A nanobody against enhancer of rudimentary homolog: the interface, one substitution at a time

The target is enhancer of rudimentary homolog, a small and highly conserved protein, and the sequence used here may be only one domain of it. The binder is a nanobody, a single antibody domain that grips mainly through three loops, CDR1, CDR2 and CDR3.

Target sequence: MSHTILLVQPTKRPEGRTYADYESVNECMEGICKMYEEHLKRMDHISPSITYGISQLFDFIDDLADLSCLVYRADIQTYQPYDKDWIKEKIYVLLCWQAQQARK
Starting binder sequence: QVQLVESGGGLVQAGGSLRLSCVVSGSVSNIAYMGWYRQAPGKQRELVAAITSGGWTYYVDSVKGRFTISKDNAKKTVYLQMNSLKPEDTADYFCNLNTYGSSYLNVWGQGTQVTVSS

Residues are numbered sequentially along each chain, not by an antibody scheme. The starting binder sits against a face of the target made largely of strands. CDR1 and the framework lie over target residues Leu70, Thr78, Tyr79 and Pro81. There the binder's Tyr33 packs on Leu70, Tyr79 and Pro81, and its side chain hydrogen-bonds to the backbone of Tyr79. CDR2 covers another patch, where the binder's Trp56 and Tyr58 meet the target's Ile5, Leu7, Arg17, Thr18, Tyr19 and Asp21. CDR3 runs along Thr78 to Asp83. The site is thus greasy and aromatic, with polar and charged residues among the hydrophobic ones.

All structures and binding effects here are computed predictions, and experiments might show something different. Each trial changes the current lead, which at first is the starting binder. A variant predicted to bind better becomes the new lead; otherwise the lead stays.

Trial 1 makes the substitutions Y58S + Y100P, in CDR2 and CDR3. Together they seem to hurt binding, with a large predicted loss, so the lead stays. Tyr58 had packed on the target's Ile5 and Tyr19 and hydrogen-bonded to Asp21; Ser58 has no steady contact. Tyr100 had packed on Pro81, Tyr82 and Asp83, whereas Pro100 lands on Leu7, Cys69 and Leu70 because the whole binder sits differently. Losing two aromatic side chains at once probably matters, but the pair cannot say which counts more.

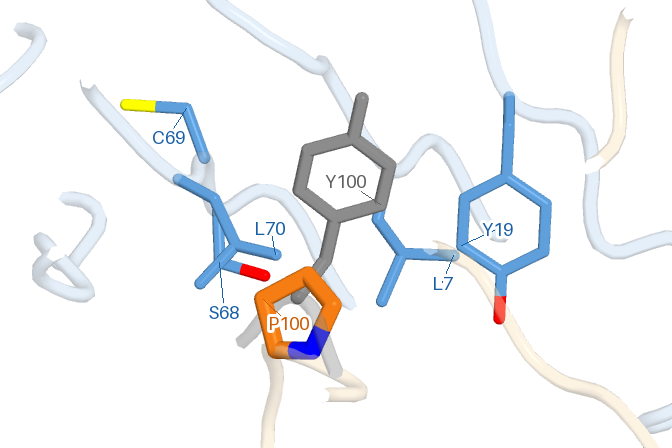
Close-up of Y100P, with the old side chain gray, the new one orange and target residues Leu7, Tyr19, Ser68, Cys69 and Leu70 blue; the old binder is laid onto the new pose. Here and below, any dashes link polar atoms that lie close in one sampled model; some don't hold up in repeat predictions, and the text doesn't count them.

Trial 2 makes the substitution N98S in CDR3. With it, the predicted affinity of the binder for the target stays about where it was, and the lead is unchanged. Asn98 packs on the target's Pro81, and so does Ser98. Both side chains are small and polar, which may be why the exchange costs so little.

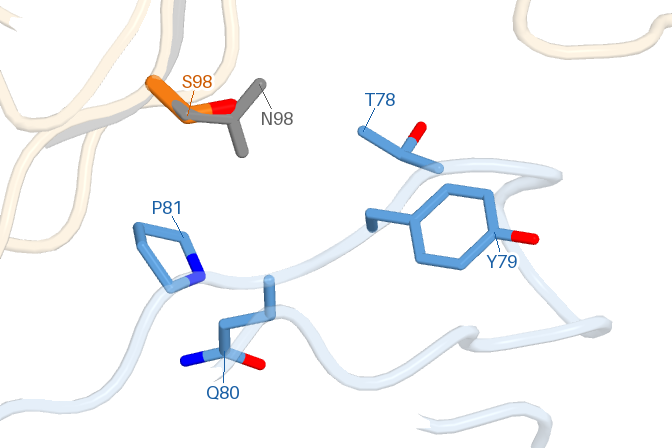
Close-up of N98S beside target residues Thr78, Tyr79, Gln80 and Pro81.

Trial 3 makes the substitutions L105R + N106S, neighbors in CDR3. With them, binding is predicted to improve plainly, and this variant becomes the current lead. The contacts do not readily explain it. Neither Leu105 nor Arg105 touches the target steadily. Asn106 had packed on and hydrogen-bonded to the target's Thr78, while Ser106 only grazes it. The one gain is that the binder's Tyr104, previously on Gln80 alone, now also packs on Pro81. The two substitutions were not separated, so neither can claim the credit.

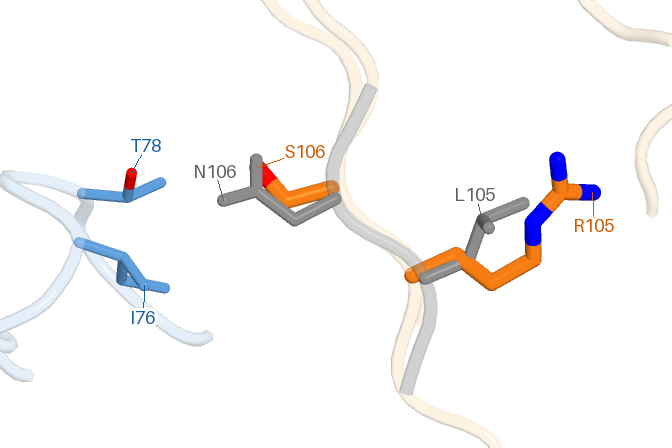
Close-up of L105R and N106S with target residues Ile76 and Thr78.

Trial 4 makes the substitution A32H in CDR1. The variant's affinity for the target is estimated to be plainly lower than that of the current lead, which stays. Ala32 packs on the target's Pro81. His32 keeps that contact and adds packing and a hydrogen bond to Ser68, so on contacts alone it looks like a gain. The larger side chain may carry a cost that a contact list does not show.

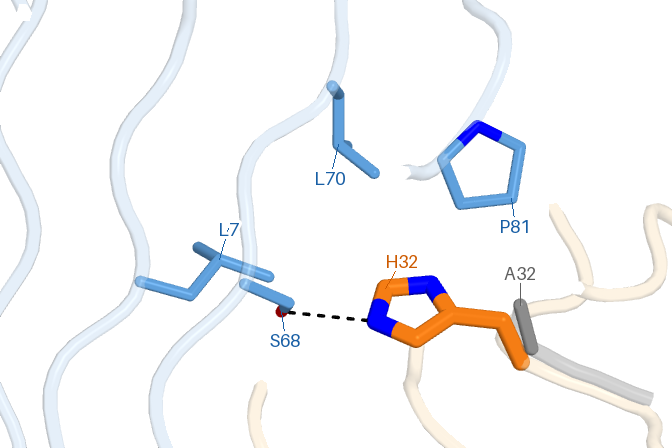
Close-up of A32H with target residues Leu7, Ser68, Leu70 and Pro81.

Trial 5 makes the substitution N98L, at the position visited in Trial 2. It seems, when placed in the current lead, to be strongly unfavorable to predicted binding, and the lead stays. Leu98 still packs on the target's Pro81, but its neighbors shift: Ala32 and Tyr33 lose Pro81, and Tyr37 loses Thr78. Trp56 gains Asp66, and the backbone of Tyr59 gains a hydrogen bond to Tyr19. Serine was tolerated here, so leucine's greasy character, in place of a polar group, may be what disturbs the surroundings.

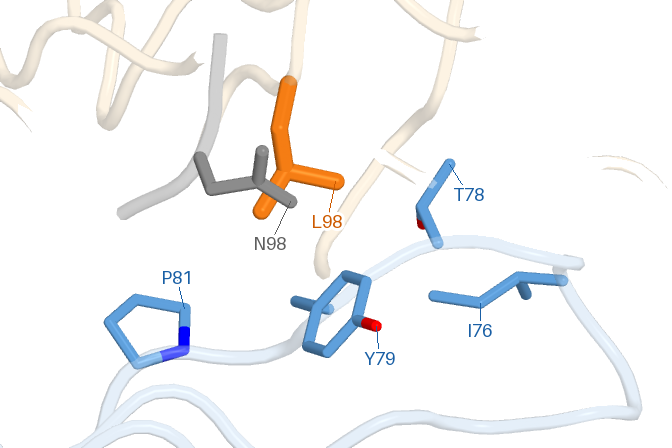
Close-up of N98L with target residues Ile76, Thr78, Tyr79 and Pro81.

Trial 6 makes the substitution W56I in CDR2. It seems to help binding, with a large predicted gain, and the variant becomes the current lead. In the lead it replaces, Trp56 packs on the target's Leu7, Val8, Gln9, Arg17 and Thr18. Ile56 keeps all of these except Thr18 and picks up Asp66, and the backbone of Tyr59 now hydrogen-bonds to Tyr19. That bond also appeared in Trial 5, alongside a large loss, so it is a poor explanation by itself. A smaller aliphatic side chain may simply suit the patch around Leu7 and Val8 better than a bulky ring system.

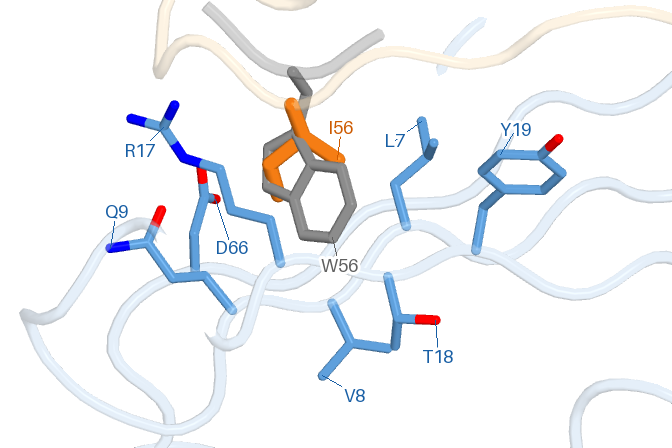
Close-up of W56I with target residues Leu7, Val8, Gln9, Arg17, Thr18, Tyr19 and Asp66.

Trial 7 makes the substitution Y104D in CDR3. With it, the predicted affinity of the binder for the target stays roughly where it was, and the lead is kept. Tyr104 packs on the target's Gln80 and Pro81; Asp104 gives up both and only brushes Arg73. The aromatic contact therefore seems dispensable, perhaps helped by the opposite charges of Asp104 and Arg73.

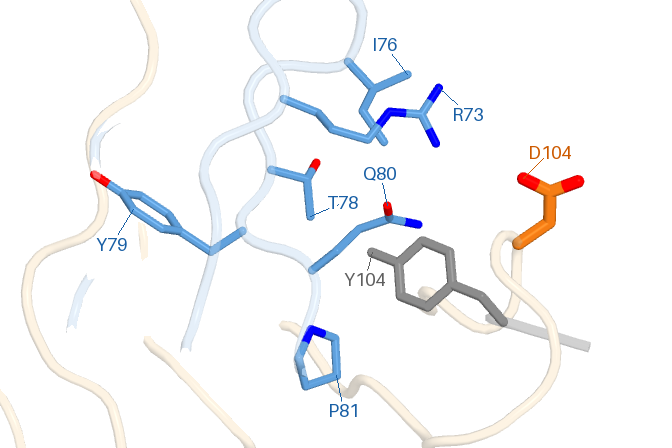
Close-up of Y104D with target residues Arg73, Ile76, Thr78, Tyr79, Gln80 and Pro81.

Trial 8 makes the substitution T57S in CDR2. With it, predicted binding holds about steady, and the lead is kept. Thr57 and Ser57 both merely skim the target's Leu7 and Tyr19. Nearby, Thr52 comes to pack on Leu7 and Tyr58 on Asp21, without visible benefit. Removing one methyl group from a side chain at the margin is a small change, which fits the result.

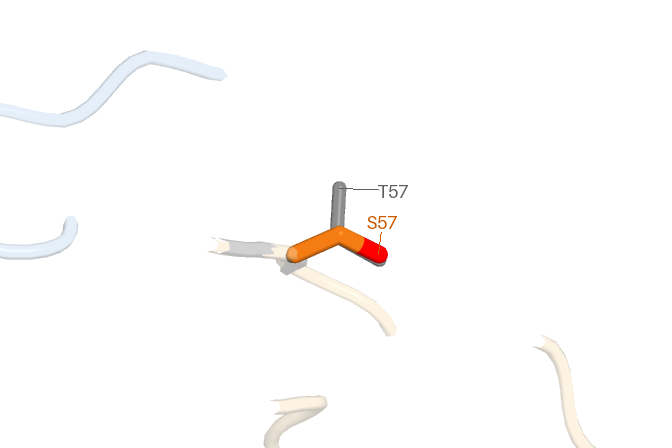
Close-up of T57S, with no target residue close enough to be drawn.

Trial 9 makes the substitution G55Y in CDR2. The variant's affinity for the target is estimated to be close to that of the current lead, which stays. In the lead, the backbones of Gly54 and Gly55 each hydrogen-bond to the target's Arg17. Both bonds vanish, Tyr55 only grazes Arg17, and Ile56 lets go of Gln9. These contacts seem to contribute little, at least in this setting.

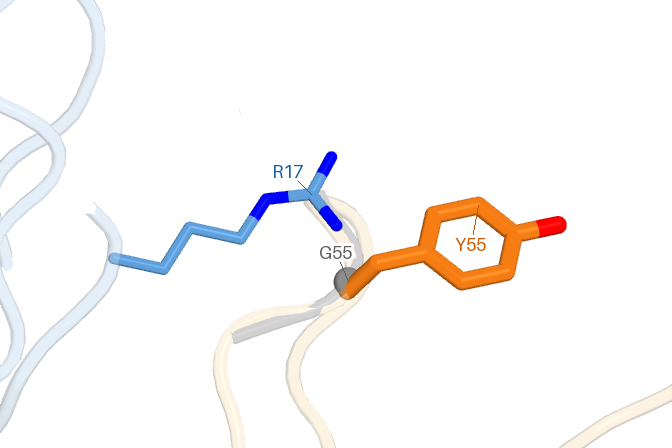
Close-up of G55Y with target residue Arg17.

Trial 10 makes the substitution T99F in CDR3. It seems, when placed in the current lead, to be roughly inconsequential for predicted binding, and the lead is unchanged. Thr99 and Phe99 alike just skim the target's Pro81, while Thr52 gains packing on Leu7. A large aromatic ring probably adds little where it finds no firm surface to cover.

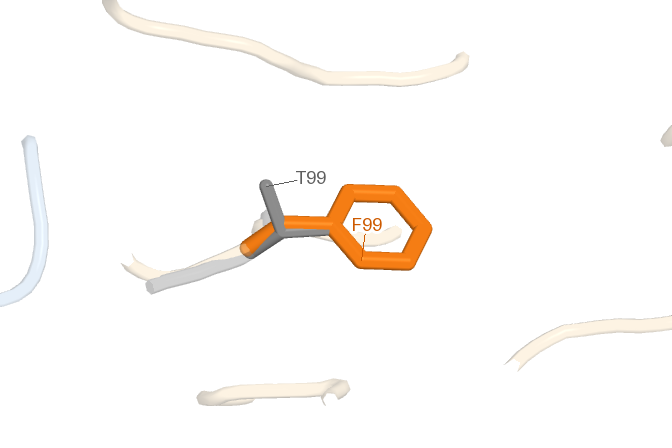
Close-up of T99F, with no target residue close enough to be drawn.

Trial 11 makes the substitutions N98Q + Y104F, both in CDR3. The pair seems not to matter much for predicted binding, and the lead stays. Gln98 packs on the target's Pro81 as Asn98 does. Phe104 keeps Gln80 and Pro81 and adds Tyr82, and Thr52 again reaches Leu7. Each exchange preserves the main character of the side chain, amide for amide and ring for ring, which may explain the calm result.

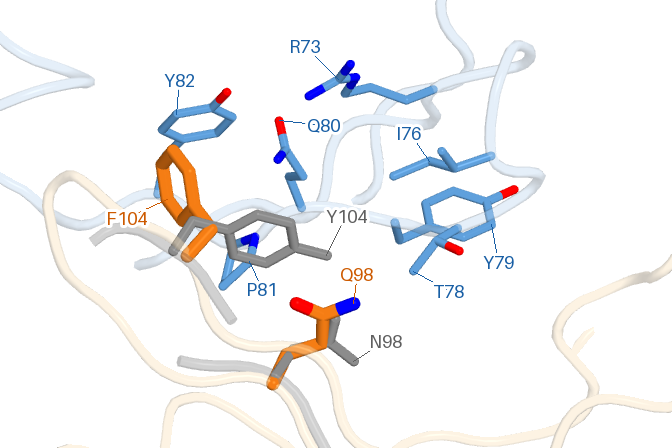
Close-up of N98Q and Y104F with target residues Arg73, Ile76, Thr78, Tyr79, Gln80, Pro81 and Tyr82.

Trial 12 makes the substitutions Y33V + Y58W, in CDR1 and CDR2. With them, the predicted affinity of the binder for the target falls a long way, and the lead stays. The model no longer settles on a way to seat the binder, so there are no new contacts to read. What is at stake is clear from the lead: Tyr33 packs on the target's Leu70, Tyr79 and Pro81 and hydrogen-bonds to the backbone of Tyr79, while Tyr58 packs on Ile5 and Tyr19. Valine has neither ring nor hydroxyl, a likely handicap, but the share of each substitution is unknown.

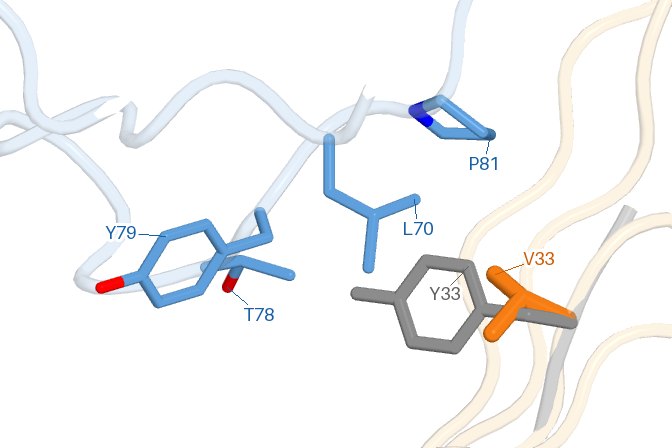
Close-up of Y33V with target residues Leu70, Thr78, Tyr79 and Pro81, the variant laid onto the earlier design's pose.

Trial 13 makes the substitution G54K in CDR2. With it, predicted binding holds about steady, and the lead is kept. The backbone hydrogen bond from position 54 to the target's Arg17 survives, and Lys54 also packs on Asp66, an oppositely charged partner. Meanwhile, the side chain of Arg45 loses its hydrogen bond to the backbone of Ile76. Gain and loss may roughly cancel.

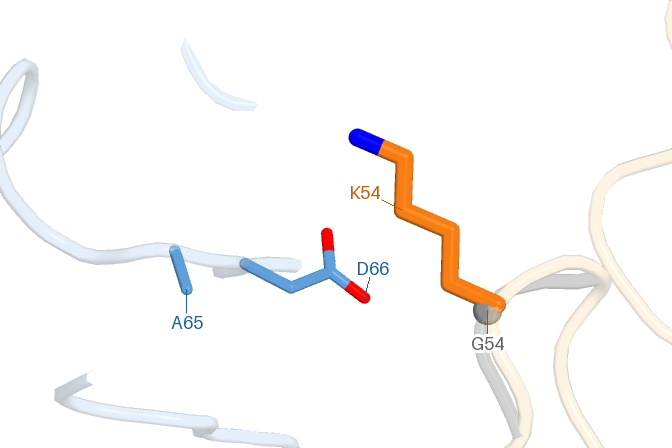
Close-up of G54K with target residues Ala65 and Asp66.

Trial 14 makes the substitution Y59W in CDR2. The variant's affinity for the target is estimated to be far lower than that of the current lead, which stays. The backbone of Tyr59 hydrogen-bonds to the target's Tyr19; with Trp59 the model finds no dependable placement for the binder. Tryptophan's extra bulk is a possible cause, though without a trusted structure this remains a guess.

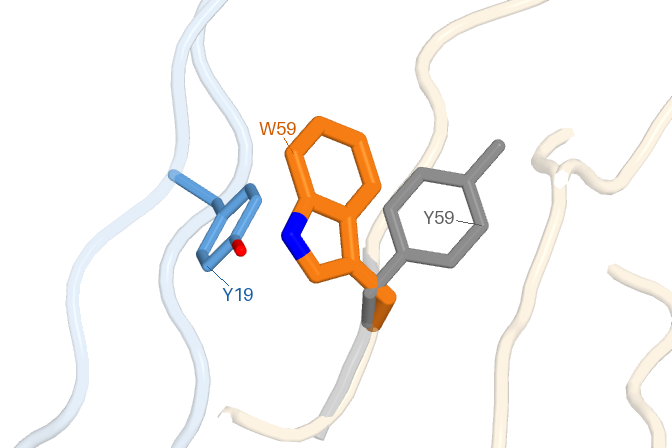
Close-up of Y59W with target residue Tyr19, the variant laid onto the earlier design's pose.

Trial 15 makes the substitutions Y33N + T99D, in CDR1 and CDR3. They seem, when placed in the current lead, to be strongly unfavorable to predicted binding, and the lead stays. Again the binder has no reliable predicted position. Asn33 lacks the ring that Tyr33 lays on the target's Leu70, Tyr79 and Pro81, which may well matter. Thr99 only skims Pro81, but aspartate was not tried there alone, so its part stays open.

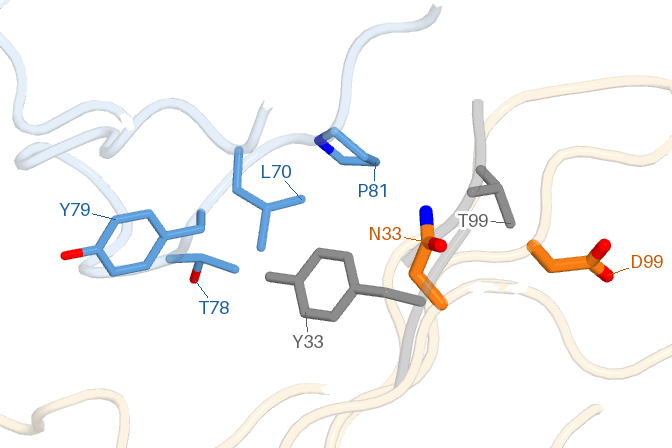
Close-up of Y33N and T99D with target residues Leu70, Thr78, Tyr79 and Pro81, the variant laid onto the earlier design's pose.

Trial 16 makes the substitution Y59E, at the position visited in Trial 14. It seems not to matter much for predicted binding, and the lead stays. Glu59 loses the backbone hydrogen bond to the target's Tyr19 and only grazes that residue, while Thr52 gains Leu7 and Tyr58 gains Asp21. The lost bond is evidently not essential in the model, so it cannot by itself account for the trouble with tryptophan. Glutamate is the less bulky of the two, in keeping with a limit on size.

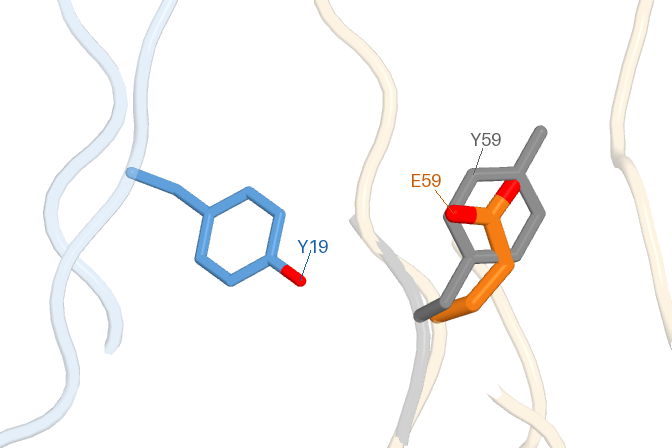
Close-up of Y59E with target residue Tyr19.

Trial 17 makes the substitutions G55P + Y58D, both in CDR2. With them, the predicted affinity of the binder for the target falls a long way, and the lead stays. The model cannot place this binder with confidence either. Tyr58 packs on the target's Ile5 and Tyr19, and a charged aspartate is a poor substitute for an aromatic ring there. Proline's rigidity could also disturb the loop, and the two effects cannot be separated.

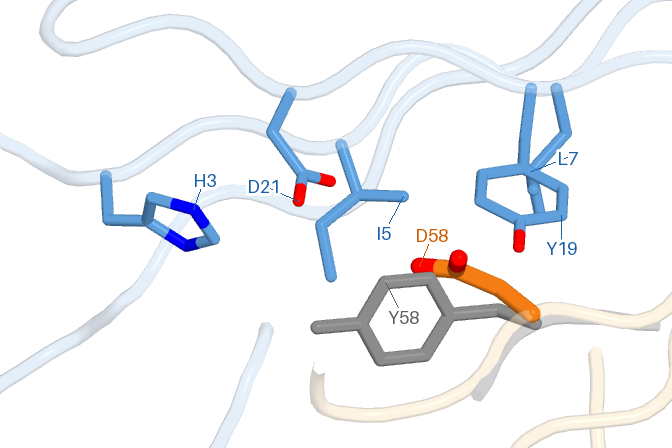
Close-up of Y58D with target residues His3, Ile5, Leu7, Tyr19 and Asp21.

Trial 18 makes the substitutions Y58V + Y59H, neighbors in CDR2. With them, binding is predicted to weaken greatly, and the lead stays. Val58 leaves the target's Ile5 and Tyr19 for His3, and His59 has no steady contact. Arg45 loses its bond to Ile76 and Ile56 loses Gln9, but each of those losses was harmless in an earlier trial. The missing ring at position 58 is therefore a reasonable suspect, though histidine at 59 was never tried alone.

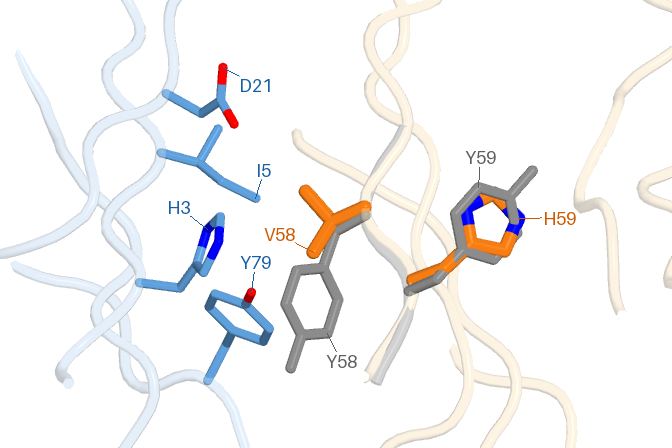
Close-up of Y58V and Y59H with target residues His3, Ile5, Asp21 and Tyr79, the old binder laid onto the new pose.

The best design overall is the lead set in Trial 6, which carries W56I + L105R + N106S relative to the start. It is predicted to bind far better than the starting binder, and the model places it with confidence.

Final binder sequence: QVQLVESGGGLVQAGGSLRLSCVVSGSVSNIAYMGWYRQAPGKQRELVAAITSGGITYYVDSVKGRFTISKDNAKKTVYLQMNSLKPEDTADYFCNLNTYGSSYRSVWGQGTQVTVSS

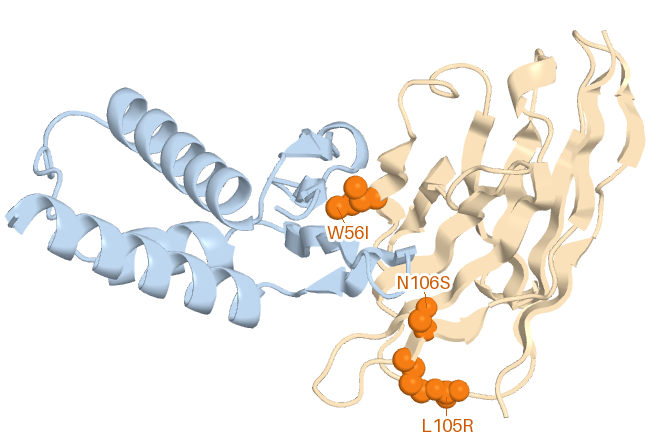
The whole final complex, with the target pale blue, the binder pale orange and the side chains that differ from the start shown as orange spheres.

What does this target want from a binder? The predictions favor tyrosine at positions 33 and 58. Tyr33 covers the target's Leu70, Tyr79 and Pro81, and Tyr58 covers Ile5 and Tyr19. Every variant that changed either one fell far behind, but always with a second substitution present, so the case is strong without being proven. At 56, beside Leu7 and Val8, a medium-sized aliphatic side chain is favored over tryptophan. At 32, near Pro81, small alanine is favored over histidine, even though histidine gains contacts. At 98, also against Pro81, modest polar side chains are favored and leucine is best avoided. Position 59 accepts glutamate but not tryptophan. Arginine at 105 with serine at 106 is favored as a pair, for reasons the contacts leave open.

Positions 54, 55, 57, 99 and 104 tolerate at least some change, so they are sensible places to adjust other properties. Proline at 55 or 100 deserves caution, although it appeared only alongside a change at Tyr58. Tyr37, Leu47, Lys64 and Trp108 also touch the target but were never varied, so their importance is untested. The broader lesson is that counting contacts is not enough: in these predictions some gained contacts bring no benefit, and some lost ones cost nothing.